Designing a minibinder for an ester cyclase

How can a small helical protein hold a surface where charged and greasy groups sit side by side? This site on an ester cyclase from Gammaproteobacteria mixes acidic and basic side chains, which are costly to strip of water, with aromatic rings and a leucine.

Target sequence: MTMKNSNEKLVHDFYQALEGYDFLTLKSLCSSDFVFYSQIDNPIHGVDGFIASETATLDGFRGFSMKPEVLISEADKVVAYVVFEGIHNNEMHGYKPTGKKVRISLMMLLTIEGGKIKEKRAHFDYNDIVRQIS

Starting binder sequence: SALEALKALLDLIKQRAEALKAAGDGGDDEDSAKIERILKRRDKLMTHVDAAMEAEAAASSSDDEDESASRREYREKVAMIVEEYRSLEAELQ

Predicted complex (target, then binder):
């Protein structure tokens, strides 16, 4: 994967830290007023809340991979095309482990301010996850 | 030193988490995943502690032109490590 500037590197490092559960690094990449939108009108304020929200899902797929395959940037925005892969091996949002493989894509819109990630907006099809573990 | 104390505390977290892992078996998959997350986070935090100790040793052998900046950077890193340690401890309880 090619990174064209410091904003793309910042987002690449963010996903590497998240995948590795390197939360010290992850927090250092985010602004103190970071906001995560899991859906358009569902804000989660602060990096700690984001981590709790993410681990609630990620813990269901221990050993997962989650990597940006494409990064596109302009001005203060980065778009990340992210591929998530894992085996449903633990309870997640009320779904008991099924042992099934999941592979989904997600699109993320991130806003960079002052060299930190200030905002992350997710776009993904939750029903695709449910279908794959059913 | 502060970093040496943190290494000892992280060893205790690992020991406690491993004991809970060994005691738990199929009774609560959420607890098993949480313990594995704590161990992964603990291992990653230990790498930050090791890096900070190595940076401290290198700074003590250099000239003094960057003394105040180096001391600030060190204190900030230790503060971040302490905060992450406290988060791990809280989650383990």
């Amino acid at each position: 994967m090619t990174m064209k500037n410091s904003n793309e590197k910042l987002v690449h490092d963010f996903y590497q830290a998240l995948e590795g559960y390197d939360f010290l690094t992850l927090k250092s990449l985010c602004s103190s007023d970071f906001v995560f939108y899991s859906q358009i009108d569902n804000p989660i304020h602060g990096v700690d809340g984001f981590i709790a929200s993410e681990t609630a899902t990620l813990d269901g797929f221990r050993g997962f991979s989650m990597k940006p395959e494409v990064l596109i940037s302009e001005a203060d925005k980065v778009v990340a095309y992210v591929v998530f892969e894992g085996i449903h091996n633990n309870e997640m949002h009320g779904y008991k482990p099924t042992g099934k493989k999941v592979r989904i894509s997600l699109m993320m819109l991130l806003t960079i301010e002052g060299g930190k990630i200030k905002e992350k907006r997710a776009h993904f099809d939750y029903n695709d996850i449910v279908r794959q573990i059913s | 030193s502060a970093l040496e104390a943190l290494k000892a505390l992280l060893d205790l977290i690992k020991q406690r988490a491993e004991a809970l892992k060994a005691a738990g078996d199929g009774g609560d998959d959420e607890d098993s995943a949480k313990i594995e997350r704590i161990l992964k986070r603990r291992d990653k935090l230990m790498t930050h502690v090791d890096a900070a100790m190595e940076a401290e040793a290198a700074a003590s052998s250099s000239d003094d032109e960057d003394e105040s900046a180096s001391r600030r950077e060190y204190r900030e890193k230790v503060a971040m490590i302490v905060e992450e340690y406290r988060s791990l401890e809280a989650e383990l309880q």

The binder meets the site with its second and third helices. Each mutant carries a replacement in the template, the best binder so far, which is initially the starting design. All structures are computed rather than measured, and every verdict on binding is a prediction drawn from a modelled interface.

1. Problem: Is there any binding benefit from R37N? Solution: None; it is a large predicted liability. R37, in binder helix 2, lies against target Y21, T55 and D59 and forms a salt bridge with D59. With asparagine, no reliable binding arrangement emerges, probably because this short, neutral side chain lacks both the reach and the charge.

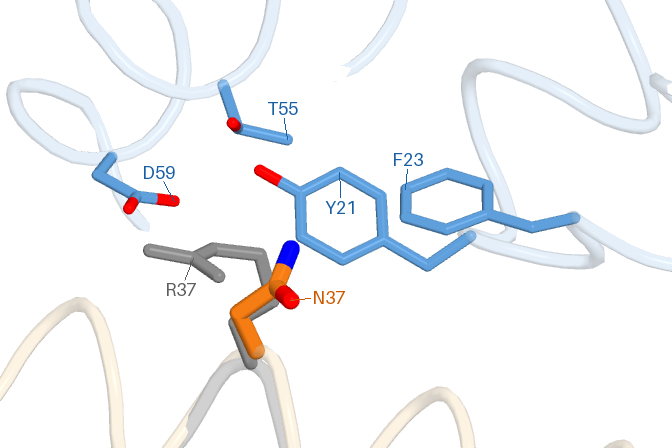
R37N overlaid on the template's pose near target Y21, F23, T55 and D59, with the old side chain gray, the new one orange and target residues blue. Here and below, any dashes link polar atoms that lie close in one sampled model; some don't hold up in repeat predictions, and the text doesn't count them.

2. Problem: True or false: K77E weakens binding to the target. Solution: True, predicted binding becomes much weaker. At this helix 3 position, lysine and glutamate both only graze target L24. The charge reversal may matter, but the contacts do not explain the loss.

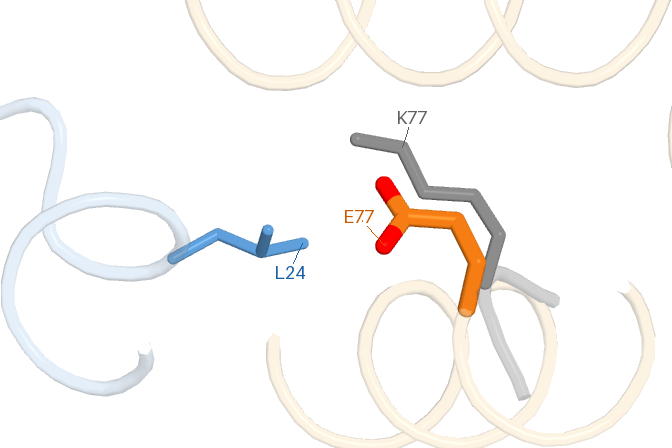
K77E beside target L24.

3. Problem: If the R41Y mutant were made, would it lose grip on the target? Solution: Yes, its grip is expected to loosen greatly. R41 in helix 2 rests against target Y21 and F23, whereas the tyrosine mutant cannot be placed with confidence. A rigid ring may be unable to follow these aromatic side chains as flexible arginine does.

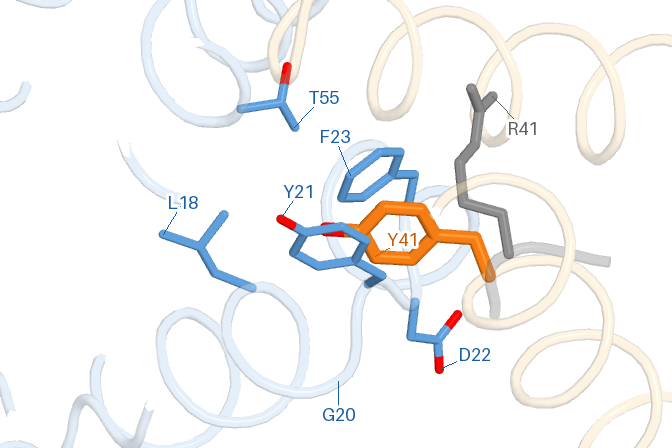
R41Y overlaid on the template's pose, with target residues including Y21, D22 and F23.

4. Problem: Is R41M an upgrade over the template for binding? Solution: No, it is a steep predicted downgrade. Methionine is flexible, yet no dependable fit replaces arginine's contacts with target Y21 and F23. Taken with the tyrosine result, this suggests that the rings favor arginine's flat, positively charged tip.

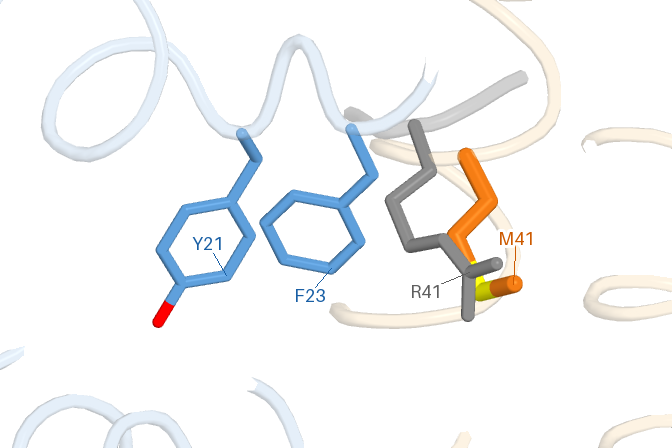
R41M overlaid on the template's pose beside target Y21 and F23.

5. Problem: With E84R, is binding tightened or loosened? Solution: Greatly loosened, by the look of the model. E84 in helix 3 lightly brushes target F23 and K27, and arginine leaves the binder's placement uncertain. A plausible cause is that attraction to the target lysine turns into repulsion.

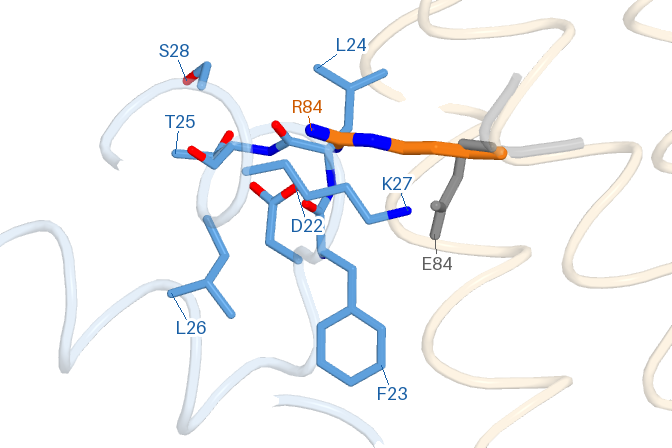
E84R overlaid on the template's pose, with target residues including F23, L24 and K27.

6. Problem: Does R37A bring any binding benefit? Solution: None; it is predicted to do serious harm. No convincing complex forms in the model. Alanine suits a helix, but its methyl group presumably cannot cover target Y21 and T55, and it has no charge to pair with target D59.

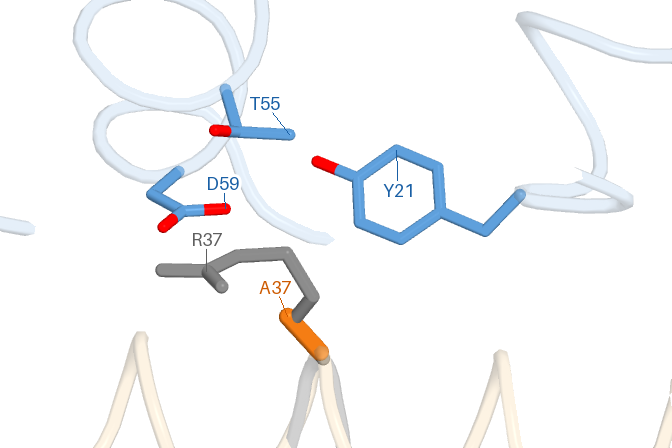
R37A overlaid on the template's pose near target Y21, T55 and D59.

7. Problem: True or false: M80T makes this a weaker binder. Solution: True, it is predicted to be far weaker. M80 in helix 3 nestles against target L24 and S28, while the threonine mutant has no well-defined position on the target. Threonine is shorter, more polar and less suited to helices, any of which could contribute.

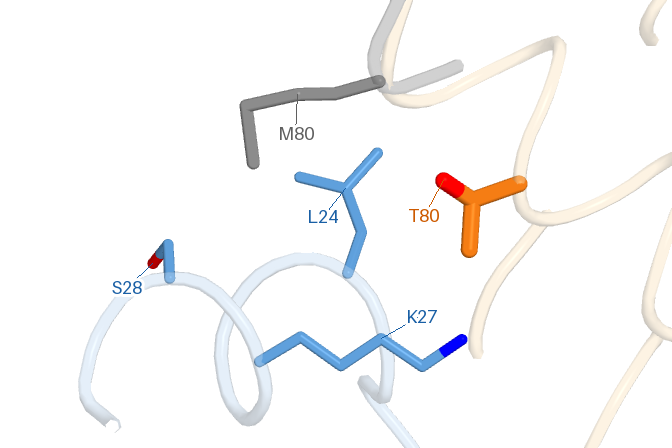
M80T overlaid on the template's pose near target L24, K27 and S28.

8. Problem: Would an R37L mutant lose grip on the target? Solution: Yes, its modelled grip loosens. Leucine still touches target Y21 and D59 but gives up the salt bridge and the contact with target T55. New contacts from binder L45, H48 and M80 to target L24, T25 and K27, respectively, do not compensate. The loss is milder than with asparagine or alanine, suggesting that nonpolar bulk does part of arginine's job.

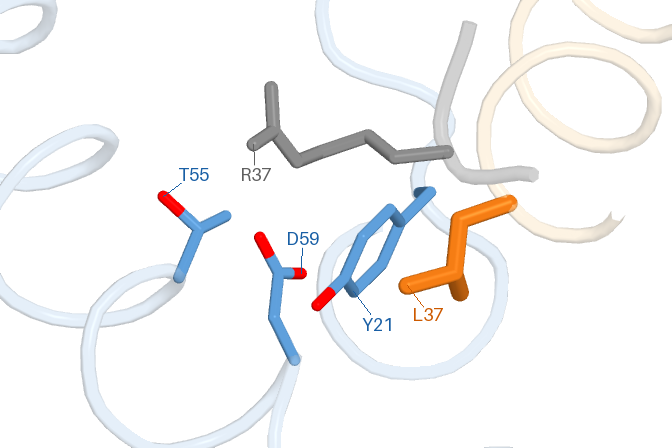
R37L beside target Y21, T55 and D59.

9. Problem: Is K44A a binding upgrade over the template? Solution: Yes, it is a predicted upgrade. K44 in helix 2 leans on target D22 without forming a salt bridge, and alanine keeps that contact. The small side chain may avoid the cost of confining a flexible lysine while also steadying the helix. K44A is carried forward in the template.

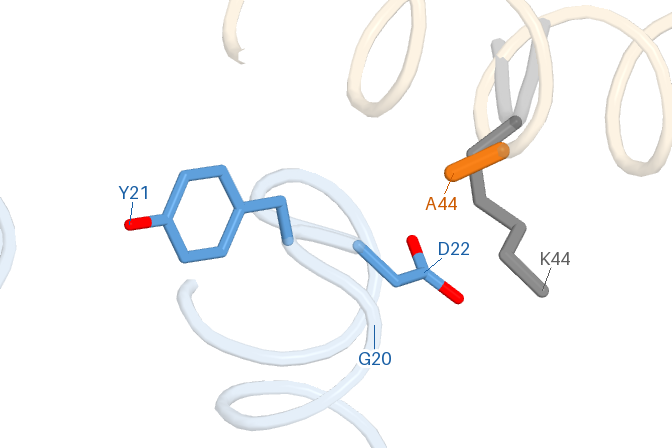
K44A beside target G20, Y21 and D22.

10. Problem: Does H48N tighten or loosen binding? Solution: It loosens it, according to the prediction. H48 in helix 2 hydrogen-bonds to target D22 and T25 and presses against target D22 and L24. Asparagine retains the hydrogen bonds but loses the packing, so the ring's surface seems to matter. A hydrogen bond gained between binder S32 and target R62 does not make up the difference.

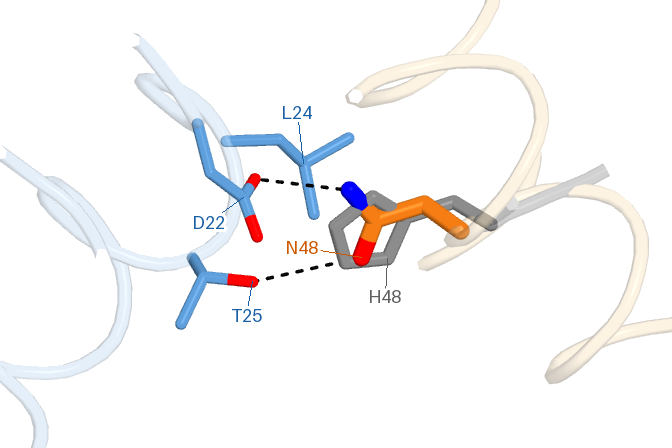
H48N beside target D22, L24 and T25.

11. Problem: Is there any binding benefit from H48R? Solution: None; it is a severe liability in the model. Arginine could in principle pair with target D22, yet no trustworthy arrangement results. It may be too long to reproduce histidine's close fit against target D22, L24 and T25.

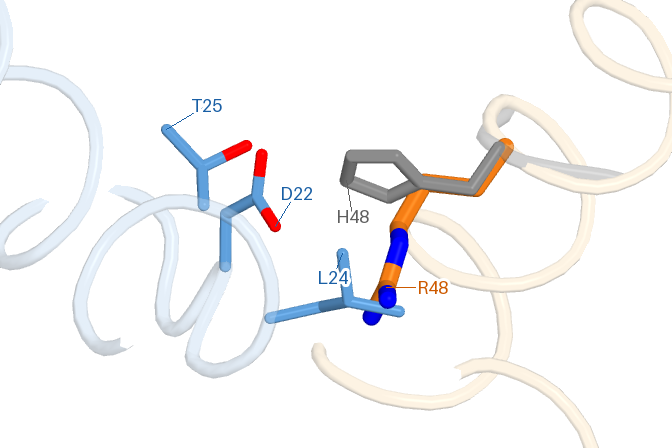
H48R overlaid on the template's pose near target D22, L24 and T25.

12. Problem: True or false: M80I weakens binding. Solution: False; predicted binding barely shifts. Isoleucine rests on target L24 as methionine does. Since isoleucine and threonine both branch near the backbone, the loss with threonine more likely reflects polarity or size than branching. The template keeps M80.

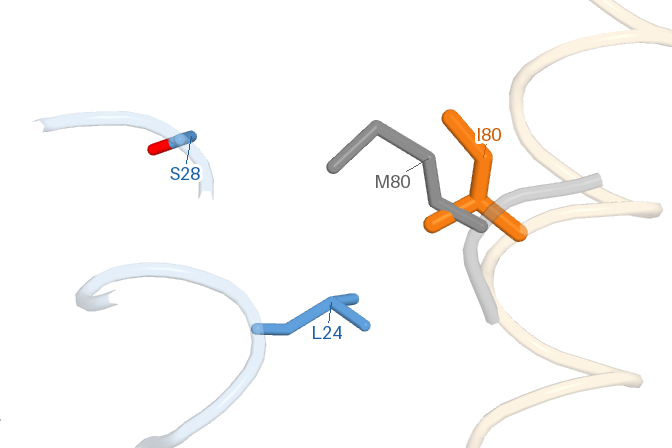
M80I beside target L24 and S28.

13. Problem: If the A44P mutant were made, would it lose grip? Solution: Yes, its grip is predicted to slacken sharply. Alanine sits against target D22, but with proline the binder finds no clear seat. Proline lacks a backbone amide hydrogen and probably distorts helix 2 among its contact residues.

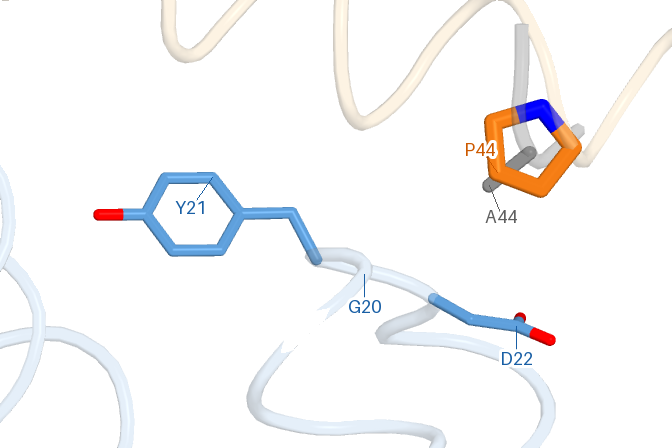
A44P overlaid on the template's pose near target G20, Y21 and D22.

14. Problem: Is H48S an upgrade over the template for binding? Solution: No, it is a major computed downgrade, and the binder's placement becomes doubtful. Serine can form hydrogen bonds, but it is probably too short to span target D22 and T25 or to cover target L24 as histidine does.

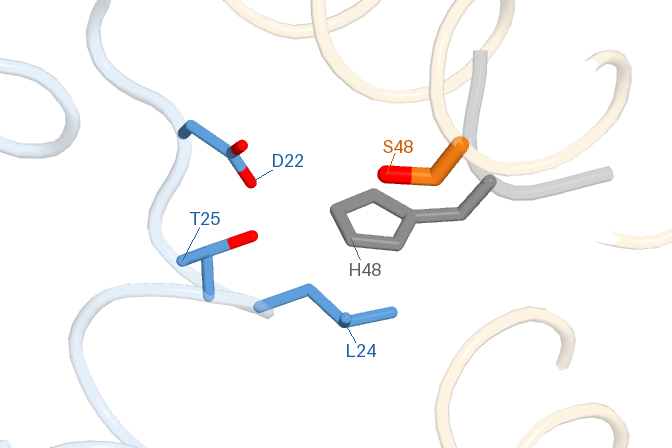
H48S overlaid on the template's pose near target D22, L24 and T25.

15. Problem: With K77Y, is binding tightened or loosened? Solution: Tightened, by the look of the prediction. Where lysine only skims target L24, tyrosine settles against it. The broad ring likely buries more of the leucine than lysine or glutamate can. K77Y is carried forward, making the template K44A/K77Y.

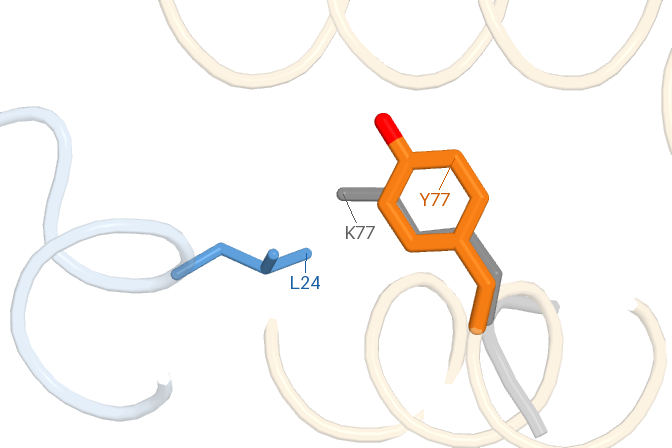
K77Y beside target L24.

16. Problem: Does H48N offer any binding benefit in this template? Solution: None; it remains a predicted liability. Asparagine now keeps only the hydrogen bond to target D22, losing the bond to target T25 and histidine's packing against target D22 and L24. Y77 apparently does not make the histidine ring dispensable.

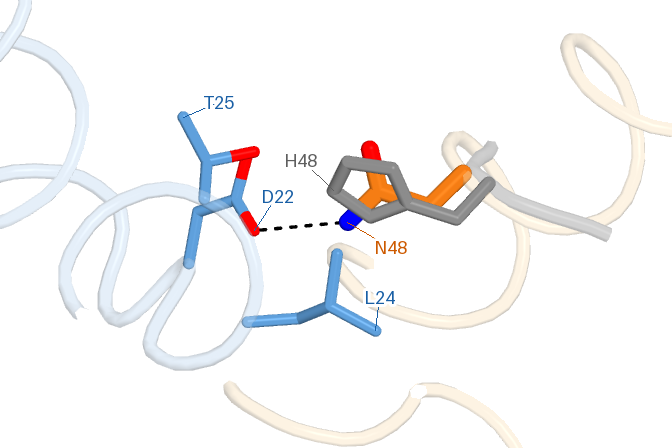
H48N with target D22, L24 and T25.

17. Problem: True or false: L45N makes this a weaker binder. Solution: True, it is expected to be much weaker. Leucine and asparagine at this helix 2 position both make only glancing contact with target L24, yet the binder shifts on the target. That contact does not explain the loss; perhaps leucine supports the helix in a way asparagine cannot.

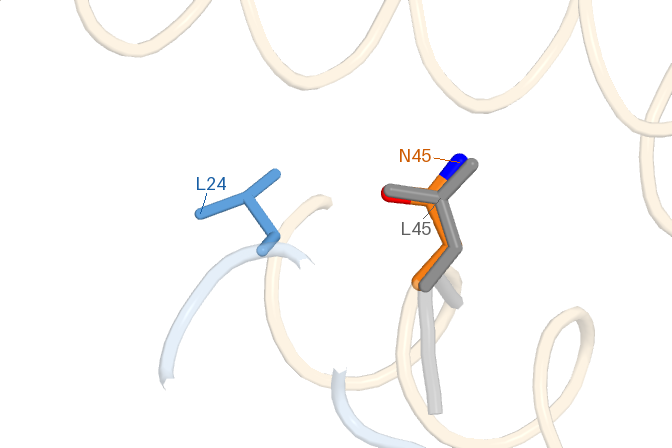
L45N beside target L24.

The best design overall is K44A/K77Y, which has a confidently modelled interface and is predicted to bind far better than the starting design.

Final binder sequence: SALEALKALLDLIKQRAEALKAAGDGGDDEDSAKIERILKRRDALMTHVDAAMEAEAAASSSDDEDESASRREYREYVAMIVEEYRSLEAELQ

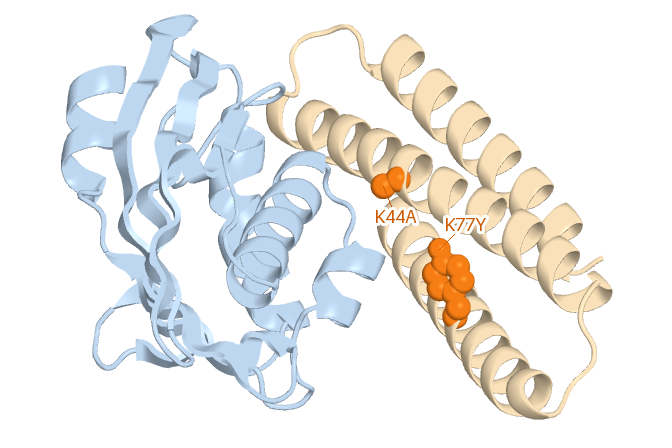
The whole final complex, with the target pale blue, the binder pale orange and the K44A/K77Y side chains as orange spheres.

What does this target want from a binder? On helix 2, the predictions favor arginine at 37 to pair with target D59, arginine at 41 against target Y21 and F23, and a small, helix-friendly alanine at 44 beside target D22. At 48 they favor histidine, which combines packing with hydrogen bonds to target D22 and T25. On helix 3, they favor nonpolar surface around target L24, from tyrosine at 77 and methionine or isoleucine at 80. In the final model, binder I81 joins that cluster and binder E84 forms a salt bridge with target K27.

The predictions argue against giving up either arginine or the histidine, and against proline at 44, glutamate at 77 or arginine at 84. They also disfavor small polar side chains in place of binder L45 or M80, so even a residue that scarcely meets the target, such as L45, deserves care.